A nanobody against a helical DUF2630 protein

A tyrosine, the only aromatic residue at the site, sits among acidic side chains and alanines on the helices of this target, a DUF2630 domain-containing protein from Ancylobacter. The binder is a nanobody, with three binding loops called CDR1, CDR2 and CDR3. Every structure and binding outcome here comes from computation, not experiment.

Target sequence: MPKDRTMTDNPNLTDLLSELEAALEDHSYALHTARRPSLTLEDRLAIVRASRETWQRLVVARRALDEAVGVVC

Starting nanobody: DVQLVESGGGLVQPGGSLRLSCAASGRASLLYAMGWFRQAPGKEREFVVAISRFGRTKDAVSLEGRFTISRDNAKNTVYLQINSLRPEDTAVYYCASQFVPRSGLPYSVESMDYWGQGTLVTVSS

Here is the predicted structure of the unmutated complex.
């Protein structure tokens, strides 16, 4: 049934998509920056640690979007 | 390795406008974000506005859009435009920057890696 998906009253879908895009940008920045050859070891470790947080933000953003559109596991 | 130098502070009348500048030097090309905090006498340092390398801005909700940030990437400089100045805007304004993005404490005092020395803004008749 193409209409079986629950339609939620969620006027912030644009905001959820924007948050997902922001999370993707920040995570990509962290990974790209971690590979720059000019970094000191200390700076490289800092950006690698930060990439864990950007990854978690991405996971949360993906889940929030899935829940808003009725995609659940 | 990164130096932040603020300028543009001074005495202004209520209702006036002021533009602050923060020039970054040293390894400034590695900065993810730059922004502004302020500290009024007897108060804690508080977030005002920031801009990321991707141009995404965030401002403190209580400031009612009177504070606008812009960035000149060629000069590694950010600007703070303050409009409709009020006496409660009197504070030392600090430029601050992040080397890496932070999701747990975005744009808080704890999440900033570099700080300028501050520039005083006094709003008084």

Numbering runs sequentially along each chain, without an antibody scheme. Mutations are always in the binder, and each round is compared with the reference, the best design so far. The first reference is the starting nanobody, which cannot be placed reliably on the target, so its contacts are unknown.

Round 1. Is complex formation predicted to be favoured or disfavoured by L30→A/Y32→W in CDR1 together with R56→E in CDR2?

Result: Disfavoured. Trimming a leucine, enlarging a ring and reversing a charge leave the binder's position uncertain, with no contacts to explain the drop.

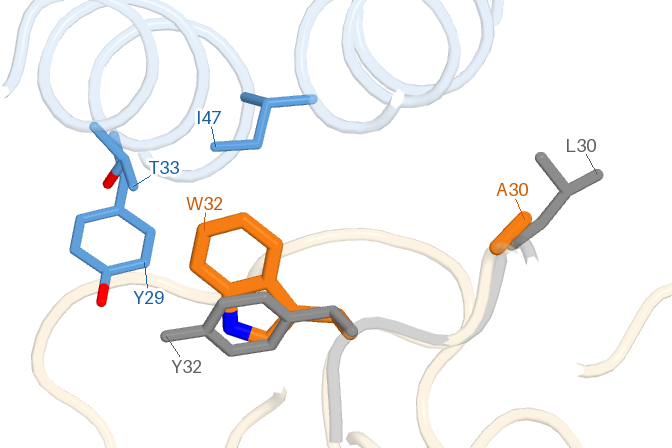
Y32→W and L30→A near target Y29, T33 and I47, with the old binder laid onto the new pose; in close-ups, old side chains are gray, new ones orange and target residues blue. Only one of the repeated predictions is pictured each time, with dashes for its possible hydrogen bonds; the text follows the consensus of the predictions, so the two can differ.

Round 2. Is the binder predicted to bind better with Y32→F/P101→R, which removes a hydroxyl from CDR1 and replaces a rigid CDR3 proline with a long, positive side chain?

Result: No, worse. No dependable pose emerges, and the two effects cannot be separated.

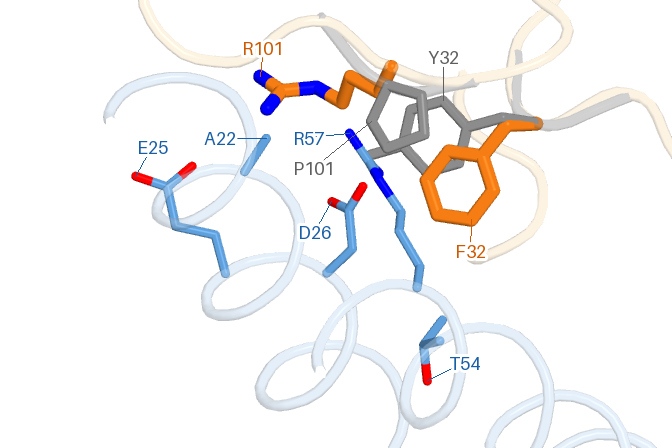
P101→R and Y32→F near target E25, D26 and T54, with the old binder laid onto the new pose.

Round 3. Would S103→A, which removes a hydroxyl from CDR3, be expected to help or hurt the interaction?

Result: Neither, really. The binder's placement stays unresolved, and the reference keeps its serine.

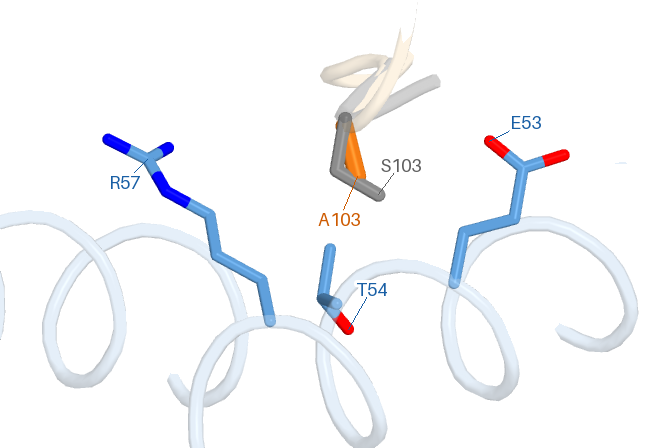
S103→A with target E53, T54 and R57.

Round 4. Give a predicted verdict on R27→P/S29→D/Y32→A in CDR1 with F99→L in CDR3: tighter, looser, or the same binding?

Result: Looser. The set removes two aromatic rings and makes CDR1 more negative, but without a trustworthy pose the cause is unclear.

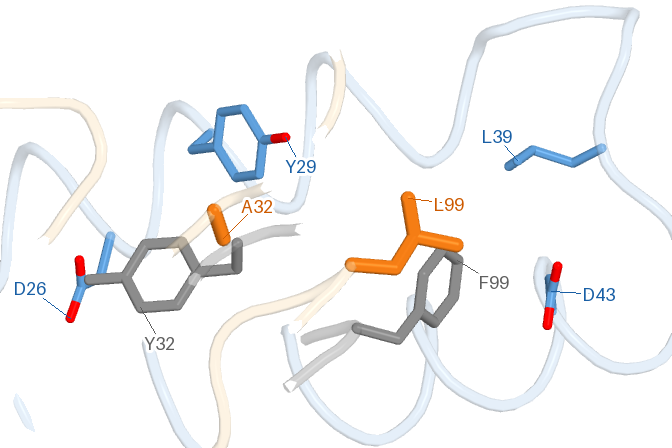
F99→L and Y32→A with target D26, Y29, L39 and D43.

Round 5. Say whether R27→L/Y32→W/V100→D, which makes CDR1 more hydrophobic and puts an acid in CDR3, raises predicted binding.

Result: It doesn't; it lowers it. An added acid may suit this acidic site poorly, though there are no reliable contacts to confirm that.

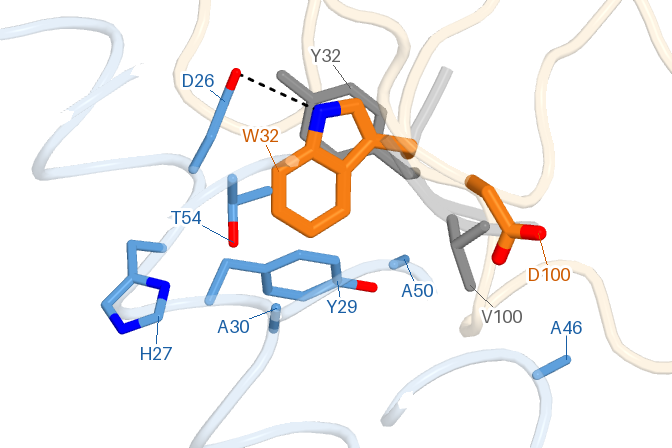
Y32→W and V100→D with target D26, Y29, A50 and T54.

Round 6. What happens to computed affinity when R56→V/V100→F/P101→L brings hydrophobic side chains into CDR2 and CDR3?

Result: Affinity is predicted to fall. This extra nonpolar surface does not settle the binder into a clear position.

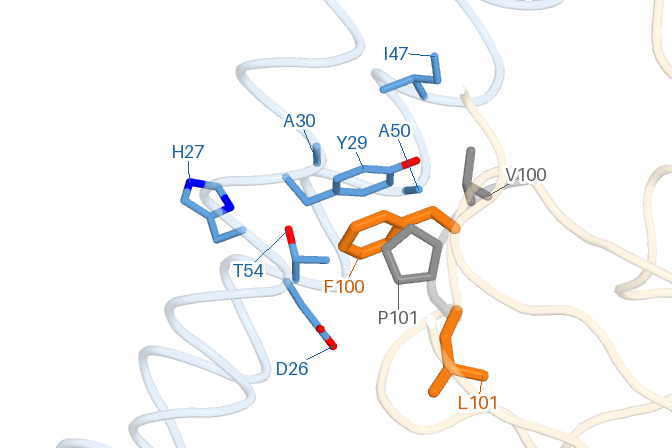
V100→F and P101→L with target Y29, I47, A50 and T54.

Round 7. Is modelled complex formation favoured or disfavoured by S29→G/L31→I/Y32→Q in CDR1 with S103→A in CDR3?

Result: Disfavoured, and the pose remains uncertain. Since S103→A is neutral alone, the CDR1 mutations are the likelier cause.

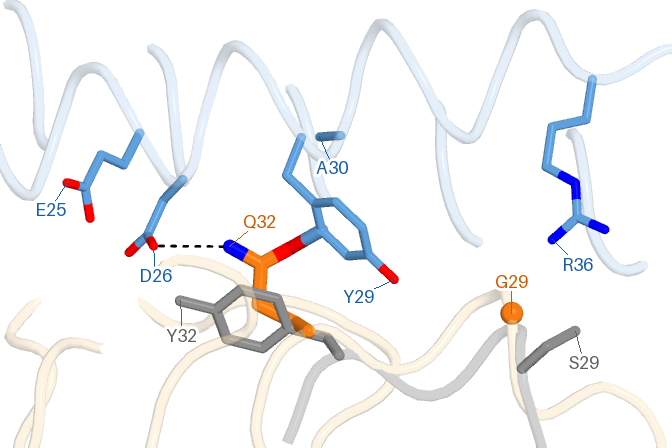
Y32→Q and S29→G with target D26, Y29 and R36.

Round 8. Is binding expected to improve with Y32→K/F54→L/F99→K/P101→R, which replaces aromatic rings in all three loops and adds positive charge?

Result: No, it worsens, again without a credible pose. Charge opposite to the site's is apparently not enough to make up for what is removed.

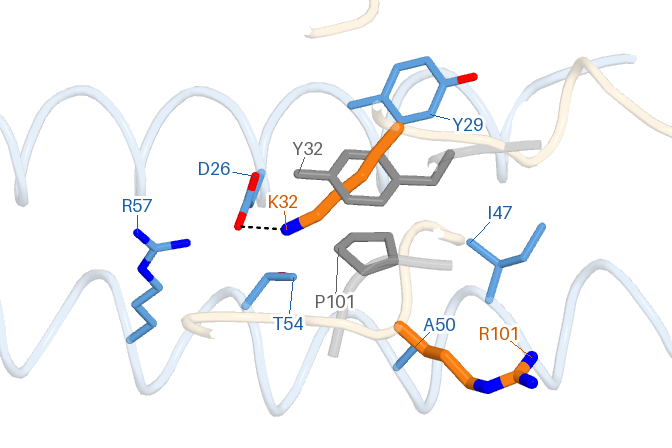
Y32→K and P101→R with target D26, Y29, T54 and R57.

Round 9. Would S29→E in CDR1, R53→F in CDR2 and Q98→R/S103→A in CDR3 together help or hurt the predicted interaction?

Result: Help. All four are carried into a new reference, which has a well-defined pose. Binder E29 forms a salt bridge with target R36, binder F53 rests against target Y29, and binder A103 lies against target R57. Binder R98 makes no lasting contact. A matched charge pair and ring-to-ring packing could plausibly anchor the loops, but no mutation can be credited alone.

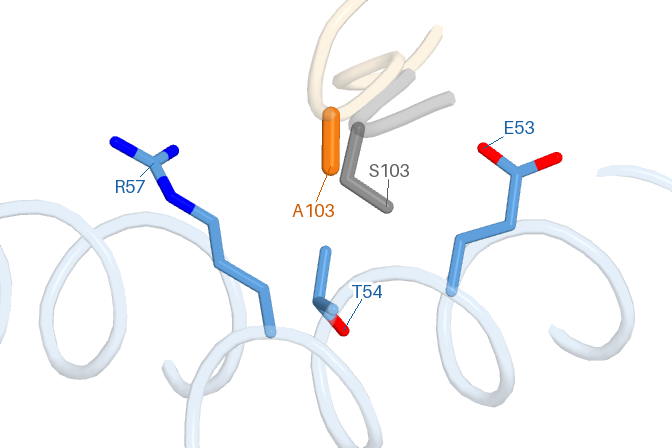
S103→A with target E53, T54 and R57.

Round 10. Binder F54 in CDR2 lies against target E25 and Y29, and binder F99 in CDR3 against target D43. Give a predicted verdict on F54→Q/F99→G: tighter, looser, or the same?

Result: Much looser, and the pose is no longer reliable. Neither glutamine nor glycine offers a phenyl ring's broad nonpolar face, so lost packing is a likely reason.

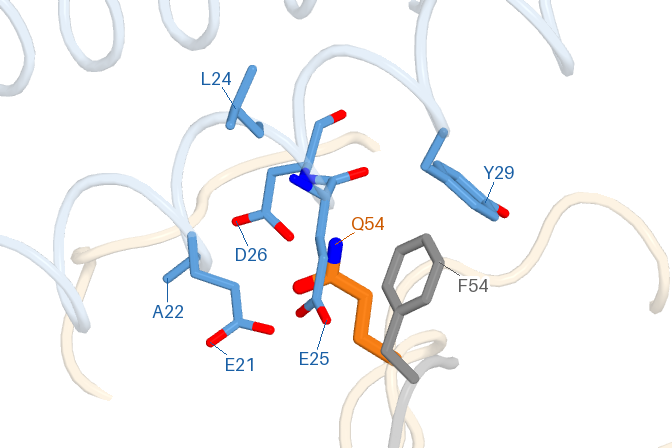
F54→Q near target E25, D26 and Y29, with the variant laid onto the earlier design's pose.

Round 11. Binder L31 in CDR1 only grazes target Y29, and binder L105 in CDR3 has no consistent contact. Say whether L31→V/L105→G raises predicted binding.

Result: It does, and both mutations enter the reference. Binder V31 still just brushes target Y29, and G105 stays clear of the target. Binder L30 loses a backbone hydrogen bond to target Y29, and binder R102 loses its packing and salt bridge with target E53. These contacts do not explain the gain; the smaller residues may let the loops settle differently.

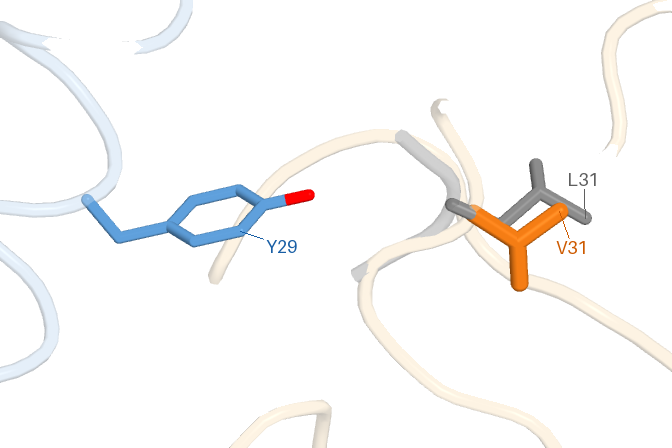
L31→V with target Y29.

Round 12. Binder L30 brushes target L39, while binder Y32 hydrogen-bonds to target D26 and lies against D26 and Y29. Binder F54 meets target E25 and Y29, and binder F99 meets target T33, D43 and I47. What happens to computed affinity with L30→A/Y32→W/F54→Y/F99→Y?

Result: Predicted affinity falls sharply, and the binder loses its defined position. All three aromatic positions stay aromatic, so their exact shape and polarity may matter, though L30→A could contribute too.

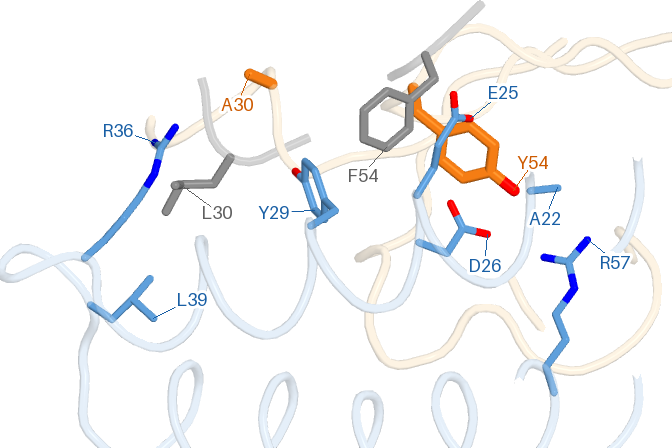
F54→Y and L30→A near target E25, Y29 and L39, with the variant laid onto the earlier design's pose.

Round 13. Is predicted complex formation favoured or disfavoured by F99→A alone, which removes the ring lying against target T33, D43 and I47?

Result: Disfavoured. Binder A99 makes only glancing contact with target Y29. Binder E29 gains a backbone hydrogen bond to target R36 and binder L30 now meets target D43, but these do not compensate. A methyl group is probably too small to cover the patch the ring occupies.

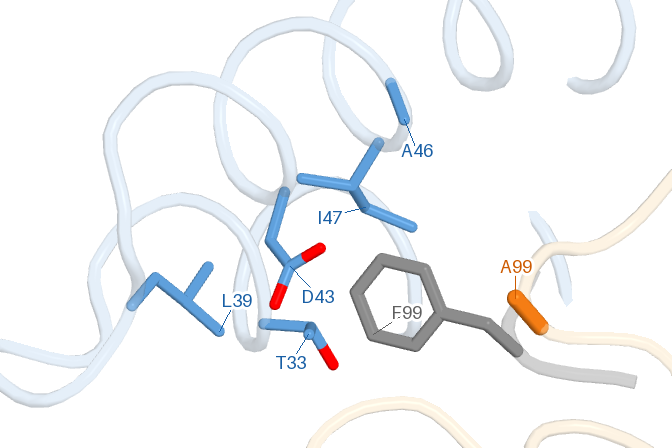
F99→A with target T33, D43 and I47.

Round 14. Binder S52 in CDR2 has no persistent contact with the target. Is the binder predicted to bind better with S52→D?

Result: Yes, better, and D52 joins the reference. It sits near target D26, a like charge that would normally repel it. Binder R56, however, gains a hydrogen bond to the backbone of target A22. The aspartate may help indirectly by positioning CDR2, but that is an inference.

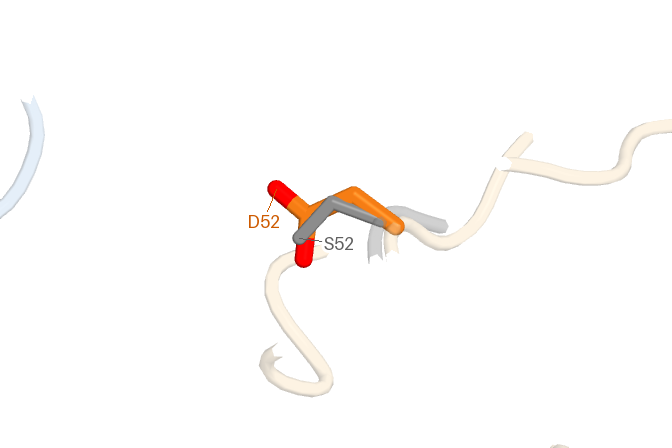
S52→D, with no target residue close enough to be drawn.

Round 15. Binder R27 in CDR1 hydrogen-bonds to the backbone of target S38 and forms a salt bridge with target D43. In CDR3, A103 lies against target E53 and R57, and S111 has no stable contact. Would R27→K/A103→Q/S111→E be expected to help or hurt?

Result: Help, and all three are kept. Binder K27 retains the bond to target S38 but not the salt bridge, Q103 meets only target R57, and E111 stays off the interface. Binder R56 also loses its bond to target A22. The contacts offer no clear reason for the improvement.

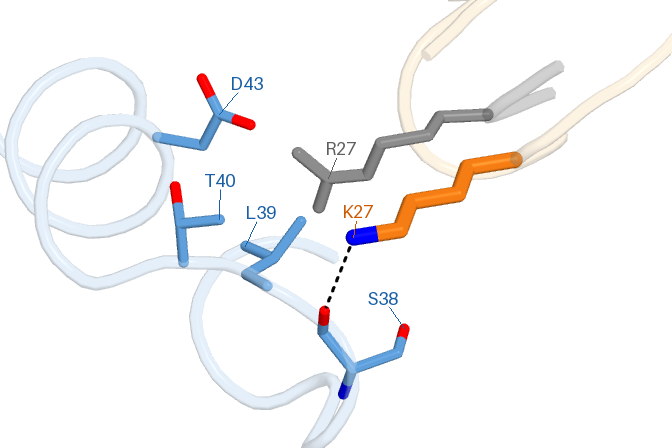
R27→K with target S38, L39, T40 and D43.

Round 16. Binder Q103 rests against target R57. Give a predicted verdict on Q103→F: tighter, looser, or the same?

Result: About the same, so glutamine stays. The phenylalanine lies against the same arginine, which suggests that a ring adds little here.

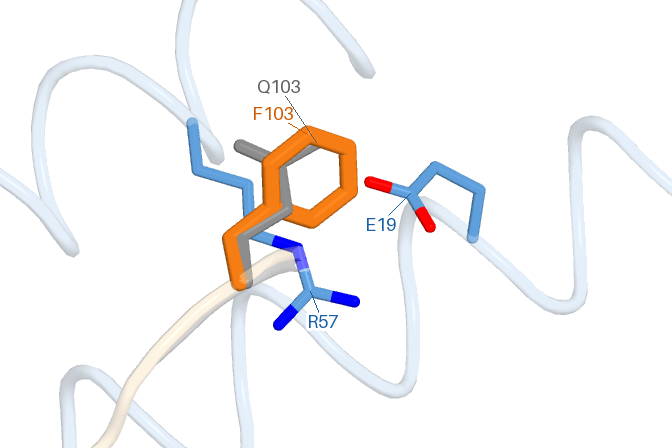
Q103→F with target E19 and R57.

Round 17. Binder Y32 hydrogen-bonds to target D26 and meets Y29, binder F99 covers target T33, D43 and I47, and binder P101 sits against target D26, Y29 and T54. Say whether Y32→N/F99→P/P101→A raises predicted binding.

Result: It doesn't; it lowers it greatly, and no convincing pose remains. Three central side chains shrink at once, probably removing too much packing, and the relocated proline may also distort CDR3.

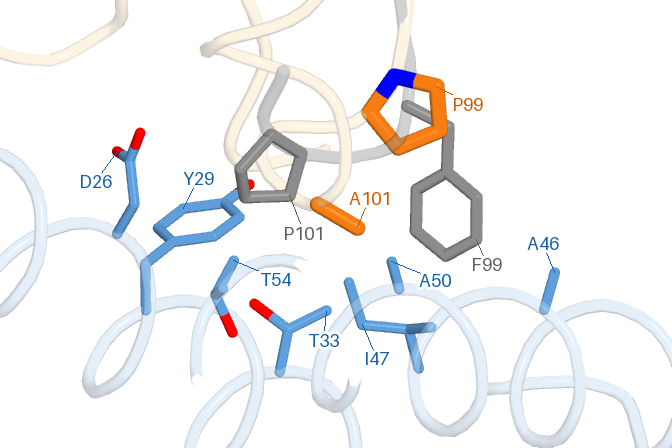
P101→A and F99→P near target D26, Y29, I47 and T54, with the variant laid onto the earlier design's pose.

The best design is the reference from round 15, combining the mutations of rounds 9, 11, 14 and 15. It is predicted to bind far better than the start, with a confidently modelled interface.

Final nanobody: DVQLVESGGGLVQPGGSLRLSCAASGKAELVYAMGWFRQAPGKEREFVVAIDFFGRTKDAVSLEGRFTISRDNAKNTVYLQINSLRPEDTAVYYCASRFVPRQGGPYSVEEMDYWGQGTLVTVSS

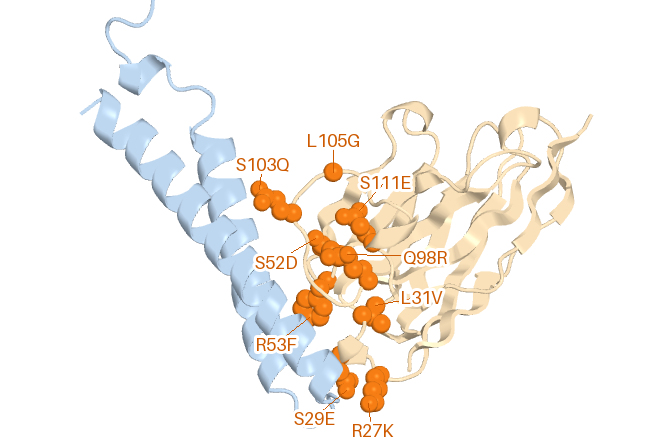
The whole final complex, with the target pale blue, the binder pale orange and side chains that differ from the start as orange spheres.

What does this target want from a binder? The predictions favour rings around target Y29, supplied by binder Y32, F53, F54 and P101, with Y32 also hydrogen-bonding to target D26. They favour phenylalanine at binder position 99, over target T33, D43 and I47, and this is the one packing role confirmed by a single mutation. Beside it, the small hydrophobic V100 meets target I47 and A50.

Around that core, the favoured design uses charged and polar side chains. Binder R56 forms salt bridges with target E25 and D26, while binder K27 and E29 hydrogen-bond to target S38, with E29 also lying against R36. Binder position 103, next to target R57, accepts glutamine or phenylalanine about equally.

The predictions argue against shrinking F99 and caution against replacing Y32, F54 or P101, although those three are only ever changed alongside others. They also discourage judging by charge alone: a design can improve while gaining a like-charge neighbour or losing a salt bridge, provided, it seems, that the ring-rich core stays intact.